# Substitution Analysis of a Nanobody Against a DUF2188 Domain-Containing Protein

The target is the DUF2188 domain-containing protein from Erythrobacteraceae, or possibly one domain of it.

Target sequence: MHQYCLVTRDAGGKQVAEIEFECLSIAGALDKAKTRLRGSKAELYEDGRPVCSMELVAHTGAWLIGSP

Starting nanobody, numbered sequentially like the target: EVQLVESGGGLVQTGDSLRLSCAASGSTSDIVLMAWFRQAPGKQRELVARVWSLGSINYADFAKVRFTISRDTAKQTVYLQMSSLRPEDTAVYYCAVTDRFARYWGQGTQVTVSS

A model of the two together, with the target as the first chain:
């Protein structure tokens, strides 16, 4: 079981939300992240370590998963 | 790159209080998390507490009652207030900082609690 945090930012790069949850794996965390995000960009952290970036492709419902 | 300077460690007696400080400098604009870890001789490094940039705090179970983490965003400094110290709290305490790219570590400050 790992602690995850999604950090979302506005267009200027300012942090606007921190969304915490627990999951057994990164794959499960990504699935939860996609349903809990209210913005288009986020960073995922596992136990306080950077994991990846996430970006919603405009109006497609598809997410780009990238390096931190 | 982020540089970390820890201070406040030392030798104290059982029941004493101690406040650790860690100042971050360098490329600090992307910091999302500041934390304290500790490592006793022969043991693995373990989380004590962490604070996220918007104020969310997580404590290890052993720290929840006796320790308080806080940060001063203007100074990019994180603190650990330790109360009712016990010999089992003896360890090197490490400051850690996370940005979107990596986690950075301080060199550590020794805390020794005598009976």
């Amino acid at each position: 079981m790992h602690q995850y945090c999604l950090v979302t930012r506005d267009a200027g790069g300012k942090q606007v939300a921190e969304i915490e949850f627990e999951c057994l794996s990164i794959a499960g965390a990504l699935d939860k992240a996609k349903t809990r995000l209210r913005g288009s960009k986020a960073e995922l952290y596992e136990d306080g370590r950077p994991v990846c970036s996430m970006e919603l492709v405009a109006h497609t419902g598809a997410w780009l998963i990238g390096s931190p | 790159e982020v540089q970390l300077v820890e201070s406040g460690g030392g030798l104290v007696q059982t029941g004493d209080s101690l406040r650790l400080s860690c100042a971050a400098s360098g490329s600090t604009s992307d910091i999302v998390l500041m934390a304290w870890f500790r490592q006793a001789p022969g043991k693995q490094r373990e989380l004590v507490a962490r604070v996220w940039s918007l104020g969310s705090i997580n404590y290890a179970d052993f720290a929840k009652v006796r320790f308080t983490i806080s940060r001063d965003t203007a100074k990019q400094t994180v603190y650990l207030q330790m109360s009712s110290l016990r010999p089992e709290d003896t360890a090197v305490y490490y400051c850690a900082v996370t940005d979107r790219f990596a986690r950075y570590w301080g060199q550590g400050t020794q805390v020794t609690v005598s009976s």

All structures and binding effects discussed here are predicted by computation; none has been measured in a laboratory.

## 1. Trp52 to Asn with Phe101 to Tyr

The first step combines two substitutions, Trp52 to Asn in CDR2 and Phe101 to Tyr in CDR3. For this double variant, binding to the target probably deteriorates, and by a wide margin. In the starting design, the binder's Trp52 lies against target residues Cys5, Val7, Glu18, Tyr45 and Gly48, while Phe101 rests on Pro68. The variant has no reliable predicted placement, so its new contacts cannot be read. Asn is much smaller than Trp and polar, which probably suits this largely buried position poorly, but the share due to Phe101 to Tyr remains unresolved. The starting design stays the incumbent.

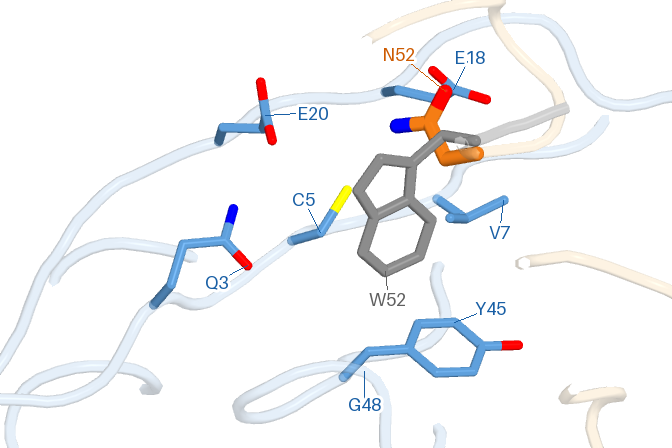
Close-up of Trp52 to Asn, laid onto the earlier design's pose, with the old side chain in gray, the new one in orange and target residues, including Val7, Glu18 and Tyr45, in blue. The close-ups each come from a single predicted structure, whose polar contacts are dashed; a bond that most other predictions lack is treated as absent in the text.

## 2. Ala102 to Leu with Arg103 to Gln

Two neighboring CDR3 residues change here: Ala102 to Leu and Arg103 to Gln. Carrying both, the binder is, in relation to the incumbent, improved in predicted binding. Arg103 originally hydrogen-bonds to the backbone of the target's Asp47 and Gly48, but sits near the like-charged Arg49. Gln103 keeps only the bond to the Gly48 backbone. Removing a positive charge beside Arg49 may account for part of the gain. Residue 102 makes only marginal contact with Pro50 before and after, and the two effects cannot be separated. Both substitutions are carried forward.

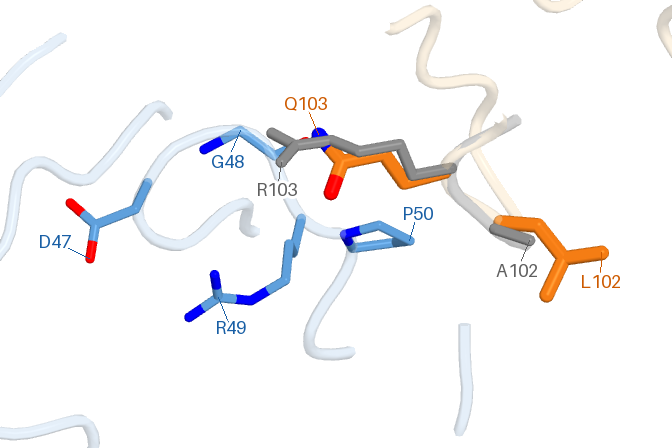
Close-up of Arg103 to Gln and Ala102 to Leu, with target residues Asp47, Gly48, Arg49 and Pro50.

## 3. Ser56 to Arg

This step replaces a small CDR2 residue with a long, charged one. Summary for Ser56 to Arg: a predicted setback. Ser56 hydrogen-bonds to Glu18 of the target. Arg56 gives up that bond and instead forms a salt bridge with Glu20, against which it also lies. Opposite charges normally attract, so the new contact looks favorable in isolation; the contacts alone do not explain why the exchange fails to pay. Ser56 is retained.

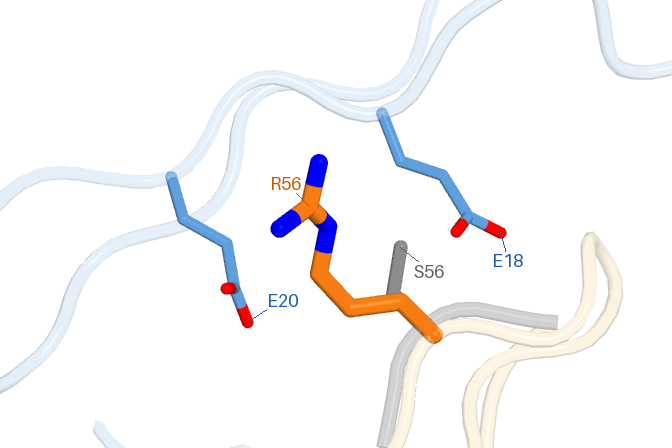
Close-up of Ser56 to Arg, with target residues Glu18 and Glu20.

## 4. Arg100 to His

The binder is altered by Arg100 to His, in CDR3. Its predicted grip on the target is thereby greatly loosened. Arg100 forms a salt bridge with the target's Glu43 and packs against it, despite having the like-charged Arg9 close by. His100 still touches Arg9 and gains a backbone hydrogen bond to Tyr45, but every contact with Glu43 disappears. Elsewhere, the binder's Leu54 loses its contact with Val16. The likeliest reason for the decline is the lost charge pairing with Glu43. Arg100 stays.

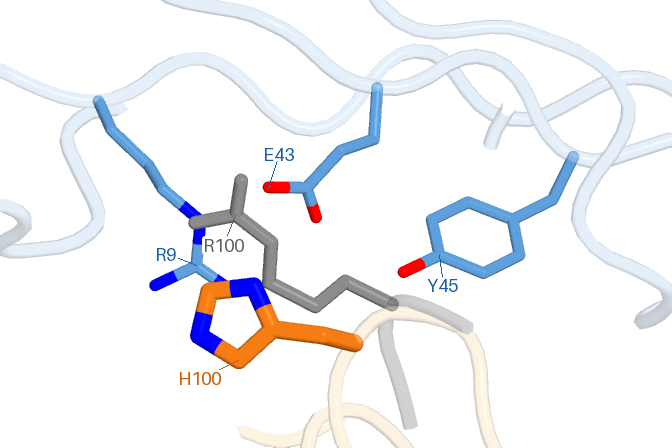
Close-up of Arg100 to His, with target residues Arg9, Glu43 and Tyr45.

## 5. Arg50 to Asn with Asp99 to Gly

Annotation // Arg50 to Asn in CDR2, Asp99 to Gly in CDR3 // probably a neutral change. In the incumbent, Arg50 only grazes Gln3, Asp47 and Gly48, and Asn50 has no lasting contact with the target. Residue 99 remains at the margin of Tyr45 and Pro50 in both versions. Arg100 gains a backbone hydrogen bond to Tyr45, whereas Leu54 loses its contact with Val16. With so little contact at either position to begin with, a small net effect is plausible, although opposing effects could also cancel. The pair is not carried forward.

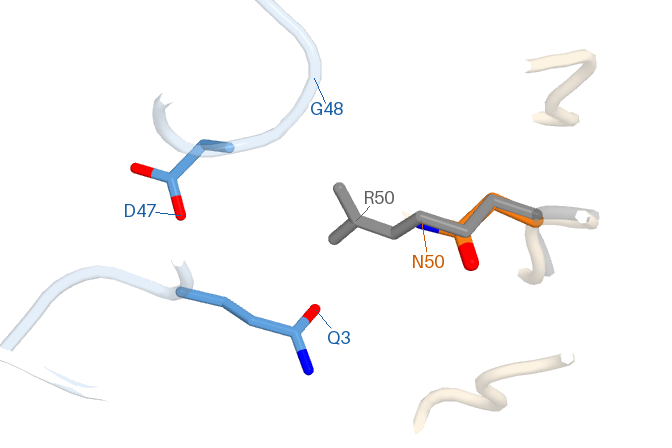
Close-up of Arg50 to Asn, with target residues Gln3, Asp47 and Gly48.

## 6. Arg50 to Tyr

Position 50 is now changed alone, from Arg to Tyr. For this variant, binding to the target probably deteriorates severely. The Arg it replaces makes only slight contact with Gln3, Asp47 and Gly48, and the Tyr variant has no trustworthy predicted pose. Tyr brings a rigid aromatic ring in place of a flexible charged chain, and that shape may be hard to accommodate here. The incumbent keeps Arg50.

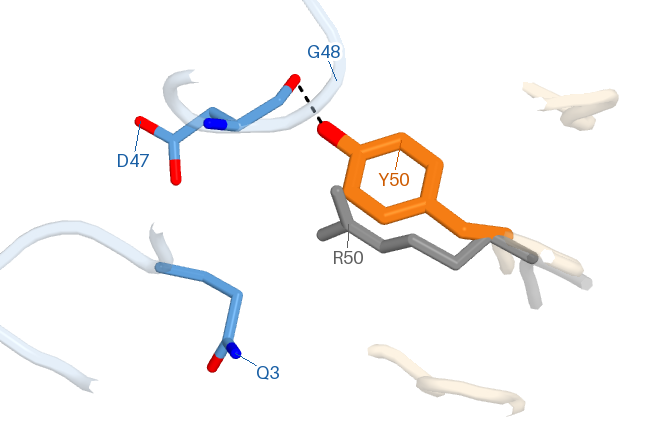
Close-up of Arg50 to Tyr, with target residues Gln3, Asp47 and Gly48.

## 7. Ser53 to Asn

Carrying Ser53 to Asn, in CDR2, the binder is, in relation to the incumbent, improved in predicted binding. The side chain of Ser53 hydrogen-bonds to the target's Gln15 and Glu18, and its backbone also bonds to Glu18. Asn53 retains the backbone bond and now packs against Gln15, although the side-chain hydrogen bonds are absent from this model. The somewhat larger, still polar Asn probably covers Gln15 better. Asn53 joins the incumbent.

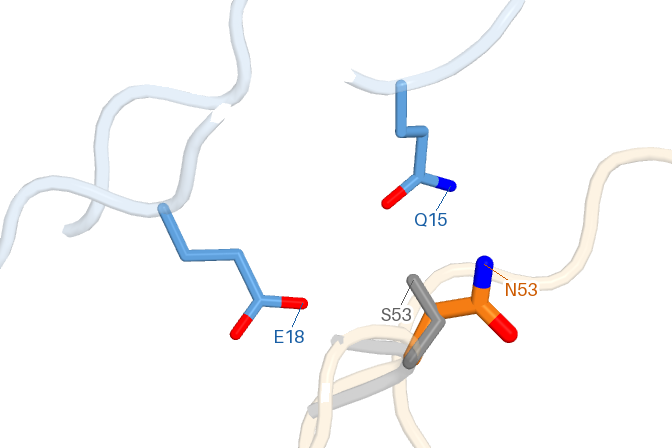
Close-up of Ser53 to Asn, with target residues Gln15 and Glu18.

## 8. Arg50 to Tyr, with Asn53 in place

The substitution from step 6 is applied to the new incumbent. Summary for Arg50 to Tyr in this setting: a large predicted setback. Arg50 is now more engaged than before, hydrogen-bonding to the backbone of the target's Asp47 and packing against that residue. With Tyr50, no dependable pose is predicted. The uncharged aromatic ring again appears to be a poor substitute for Arg, and Arg50 remains.

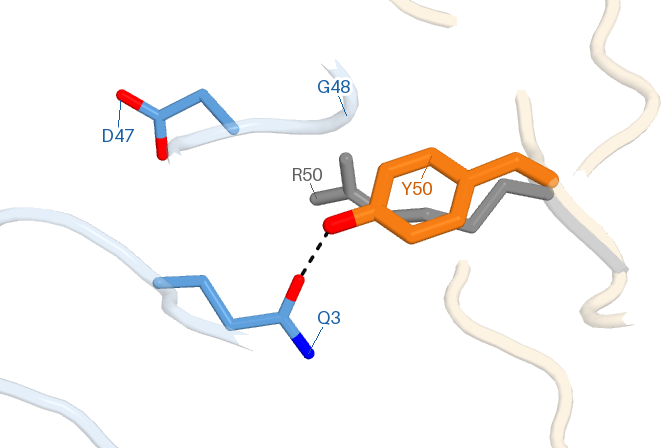
Close-up of Arg50 to Tyr in the updated design, with target residues Gln3, Asp47 and Gly48.

## 9. Gly55 to Leu

The binder is altered by Gly55 to Leu, in CDR2. Its predicted grip on the target is thereby loosened. Gly55 lies at the fringe of Glu18, and Leu55 comes no closer in any meaningful way. Meanwhile, the nearby Asn53 loses its packing against Gln15. The added bulk probably disturbs its surroundings without earning a contact of its own. Gly55 is kept.

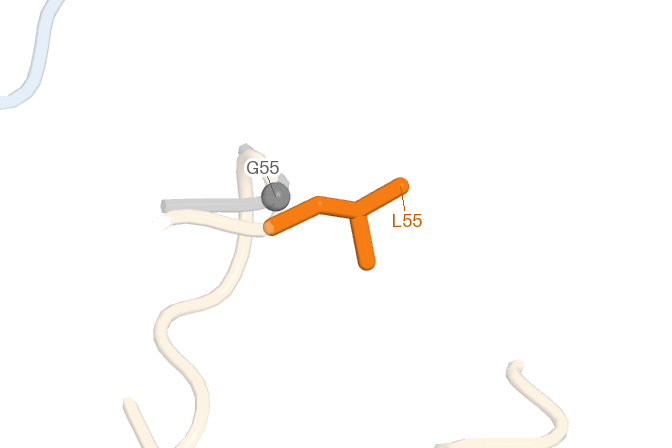
Close-up of Gly55 to Leu, where no target residue is close enough to be drawn.

## 10. Thr98 to Phe

Annotation // Thr98 to Phe, in CDR3 // probably a much worse binder. Thr98 packs against the target's Tyr45 and Pro50, and its side chain hydrogen-bonds to the backbone of Gly48. Phe98 packs against Gly48 alone. Phe cannot supply the side-chain hydrogen bond, and its size may not fit a site occupied by a small residue. The incumbent retains Thr98.

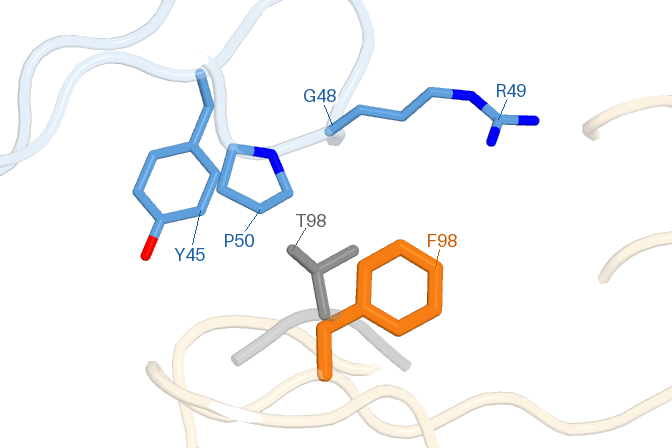
Close-up of Thr98 to Phe, with target residues Tyr45, Gly48, Arg49 and Pro50.

## 11. Asn58 to Tyr with Phe101 to Val

This step joins Asn58 to Tyr in CDR2 with Phe101 to Val in CDR3. For the double variant, binding to the target probably deteriorates. Asn58 exchanges its hydrogen bond to Glu20 for a Tyr58 that bonds to and packs on Gln3. Phe101 packs on Pro68, whereas the smaller Val101 makes only glancing contact with Pro50 and Pro68. Arg50 gains a hydrogen bond to Gln3 and a salt bridge with Glu20, and Trp52 gains a hydrogen bond to Glu20. These additions evidently do not compensate; reduced hydrophobic cover at 101 may contribute, but the pair cannot be separated. Neither change is kept.

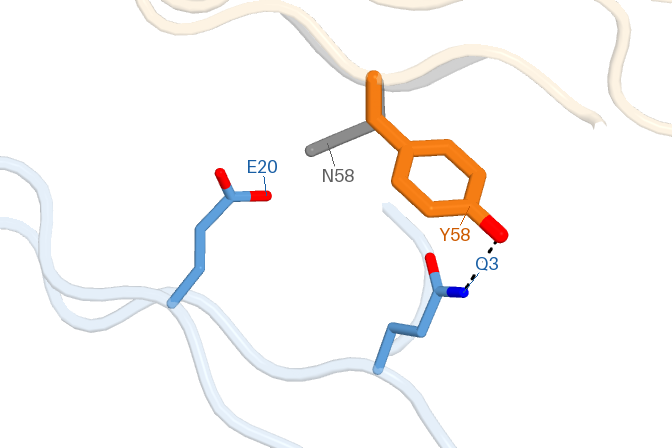
Close-up of Asn58 to Tyr, with target residues Gln3 and Glu20.

## 12. Leu102 to Ile

Carrying Leu102 to Ile, in CDR3, the binder is, in relation to the incumbent, improved in predicted binding. The residue itself offers no explanation: Leu102 barely reaches Pro50, and Ile102 has no stable contact with the target. The differences lie elsewhere. Asp30 gains a salt bridge with Arg9 and a hydrogen bond to Gln15, and Arg100 gains a backbone hydrogen bond to Tyr45. Against this, Leu54 loses its packing on Gln15, and Thr98 loses both its packing on Tyr45 and its bond to the Gly48 backbone. Any benefit is presumably indirect. Ile102 is carried forward.

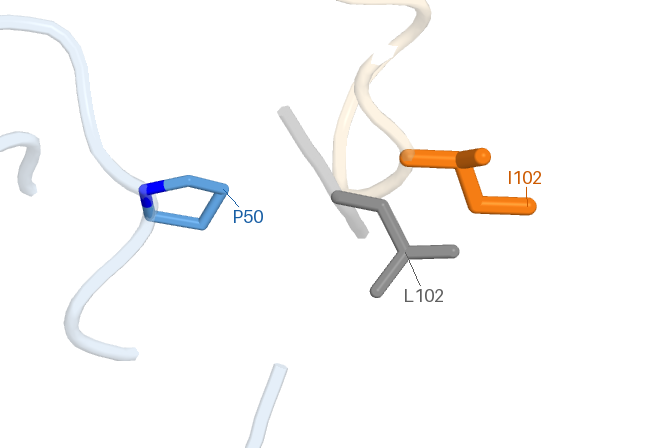
Close-up of Leu102 to Ile, with target residue Pro50.

## 13. Gly55 to Phe

Position 55 now receives an aromatic side chain. Summary for Gly55 to Phe: a predicted setback. Like Gly55, Phe55 makes only marginal contact with Glu18. Thr98 regains its contacts with Tyr45, Gly48 and Pro50, but Asp30 loses its salt bridge with Arg9 and its bond to Gln15, and Ile31 loses its backbone bond to Gln15. As with Leu at this position, extra bulk seems to bring no useful contact. Gly55 stays.

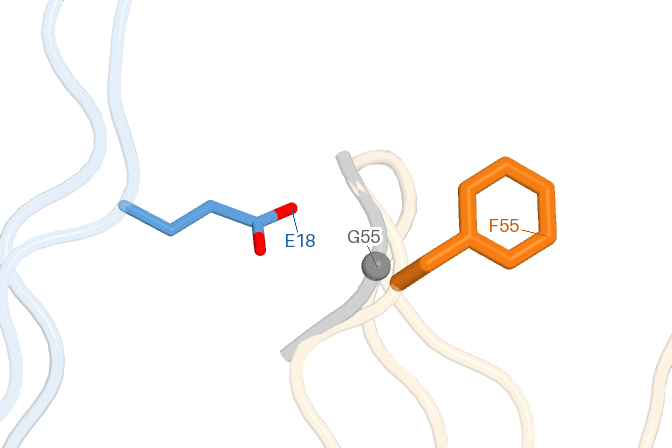
Close-up of Gly55 to Phe, with target residue Glu18.

## 14. Trp52 to Gln

The binder is altered by Trp52 to Gln. Its predicted grip on the target is thereby greatly loosened. Trp52 still covers Cys5, Val7, Glu18, Tyr45 and Gly48 in the incumbent, while the Gln variant has no convincing predicted pose. Tested alone, the loss of the large aromatic surface is the likely cause. Trp52 is retained.

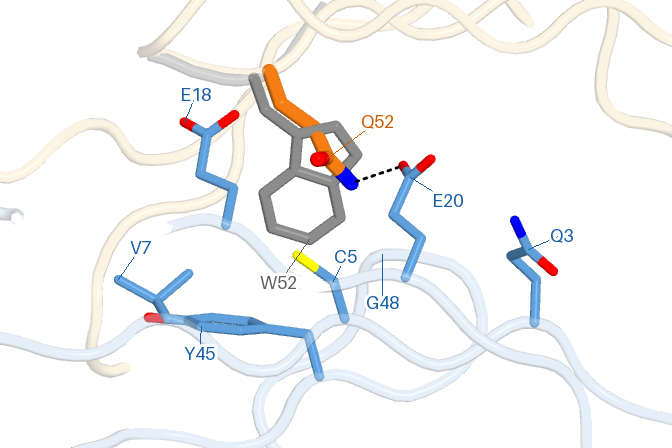
Close-up of Trp52 to Gln, with target residues including Cys5, Val7, Glu18 and Tyr45.

## 15. Asp30 to Ser with Asn53 to Tyr

Annotation // Asp30 to Ser in CDR1, Asn53 to Tyr in CDR2 // probably a much worse binder. Asp30 forms a salt bridge with Arg9 and a hydrogen bond to Gln15; Ser30 has no lasting contact. Tyr53 keeps the packing on Gln15 and the backbone bond to Glu18, but loses the side-chain bond to Gln15. Thr98 regains contacts with Tyr45, Gly48 and Pro50, while Leu54, Arg100 and Phe101 each lose one. The missing charge pair with Arg9 may matter, though the two substitutions are not isolated. The incumbent stands.

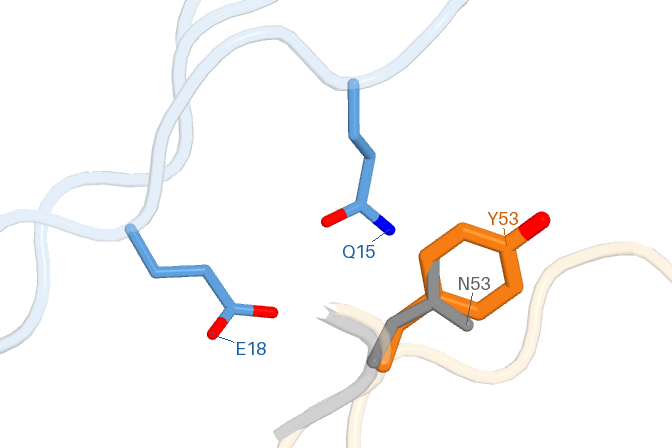
Close-up of Asn53 to Tyr, with target residues Gln15 and Glu18.

## 16. Val32 to Leu

For the Val32 to Leu variant, in CDR1, binding to the target probably deteriorates greatly. Val32 packs against the target's Tyr45. Leu is also hydrophobic and only slightly larger, yet its variant has no reliable predicted pose. A tight fit around Val32 is one possible reason, but the contacts do not establish it. Val32 is retained.

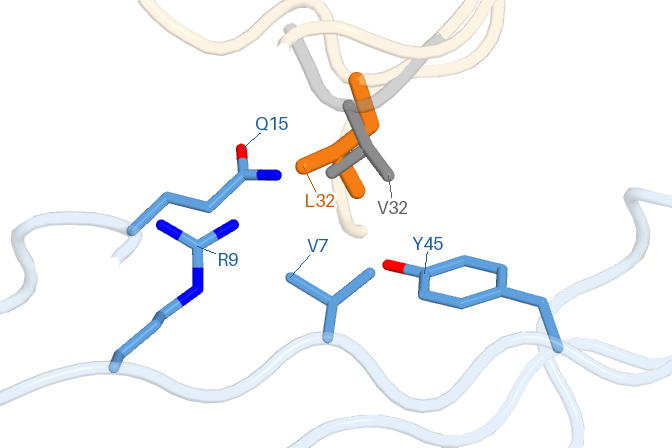
Close-up of Val32 to Leu, with target residues Val7, Arg9, Gln15 and Tyr45.

## Overall best design

The best design is the incumbent from step 12, which carries Ser53 to Asn, Ala102 to Ile and Arg103 to Gln relative to the start. Its predicted binding is far better than that of the starting design, and its modelled interface is confident.

Final nanobody: EVQLVESGGGLVQTGDSLRLSCAASGSTSDIVLMAWFRQAPGKQRELVARVWNLGSINYADFAKVRFTISRDTAKQTVYLQMSSLRPEDTAVYYCAVTDRFIQYWGQGTQVTVSS

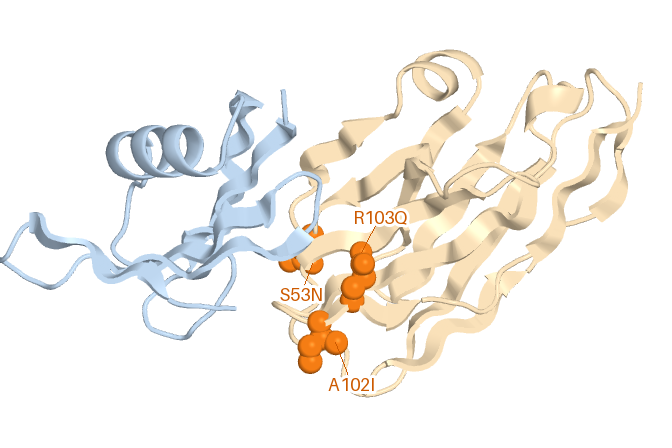
The whole final complex, with the target in pale blue, the binder in pale orange and the side chains that differ from the start as orange spheres.

## What this target wants from a binder

The predictions favor a large aromatic residue at the center of the interface: Trp52 covers Cys5, Val7, Glu18, Tyr45 and Gly48, and neither polar replacement is tolerated. Beside it, they favor Val32 against Tyr45 and a small, hydrogen-bonding Thr98 rather than Phe. Phe101 adds hydrophobic cover near Pro68, but its replacements are only tested alongside other changes.

Around this core, charge and polarity matter. Arg100 is favored opposite Glu43, where His falls short. Asn53 is favored over Ser near Gln15 and Glu18; Tyr53 is tested only together with the loss of Asp30, whose pairing with Arg9 therefore remains a probable rather than proven asset. Ser56 is preferred to Arg, even though Arg finds a salt bridge with Glu20. At position 50, Tyr is to be avoided, whereas Asn appears tolerable when paired with Asp99 to Gly.

Bulk at position 55 is best avoided, since both Leu and Phe weaken predicted binding. Gln103 may help by removing a positive charge near Arg49, but it arrives together with Leu102. Ile102 improves on Leu102 without touching the target steadily, a reminder that a predicted gain need not come from a direct contact.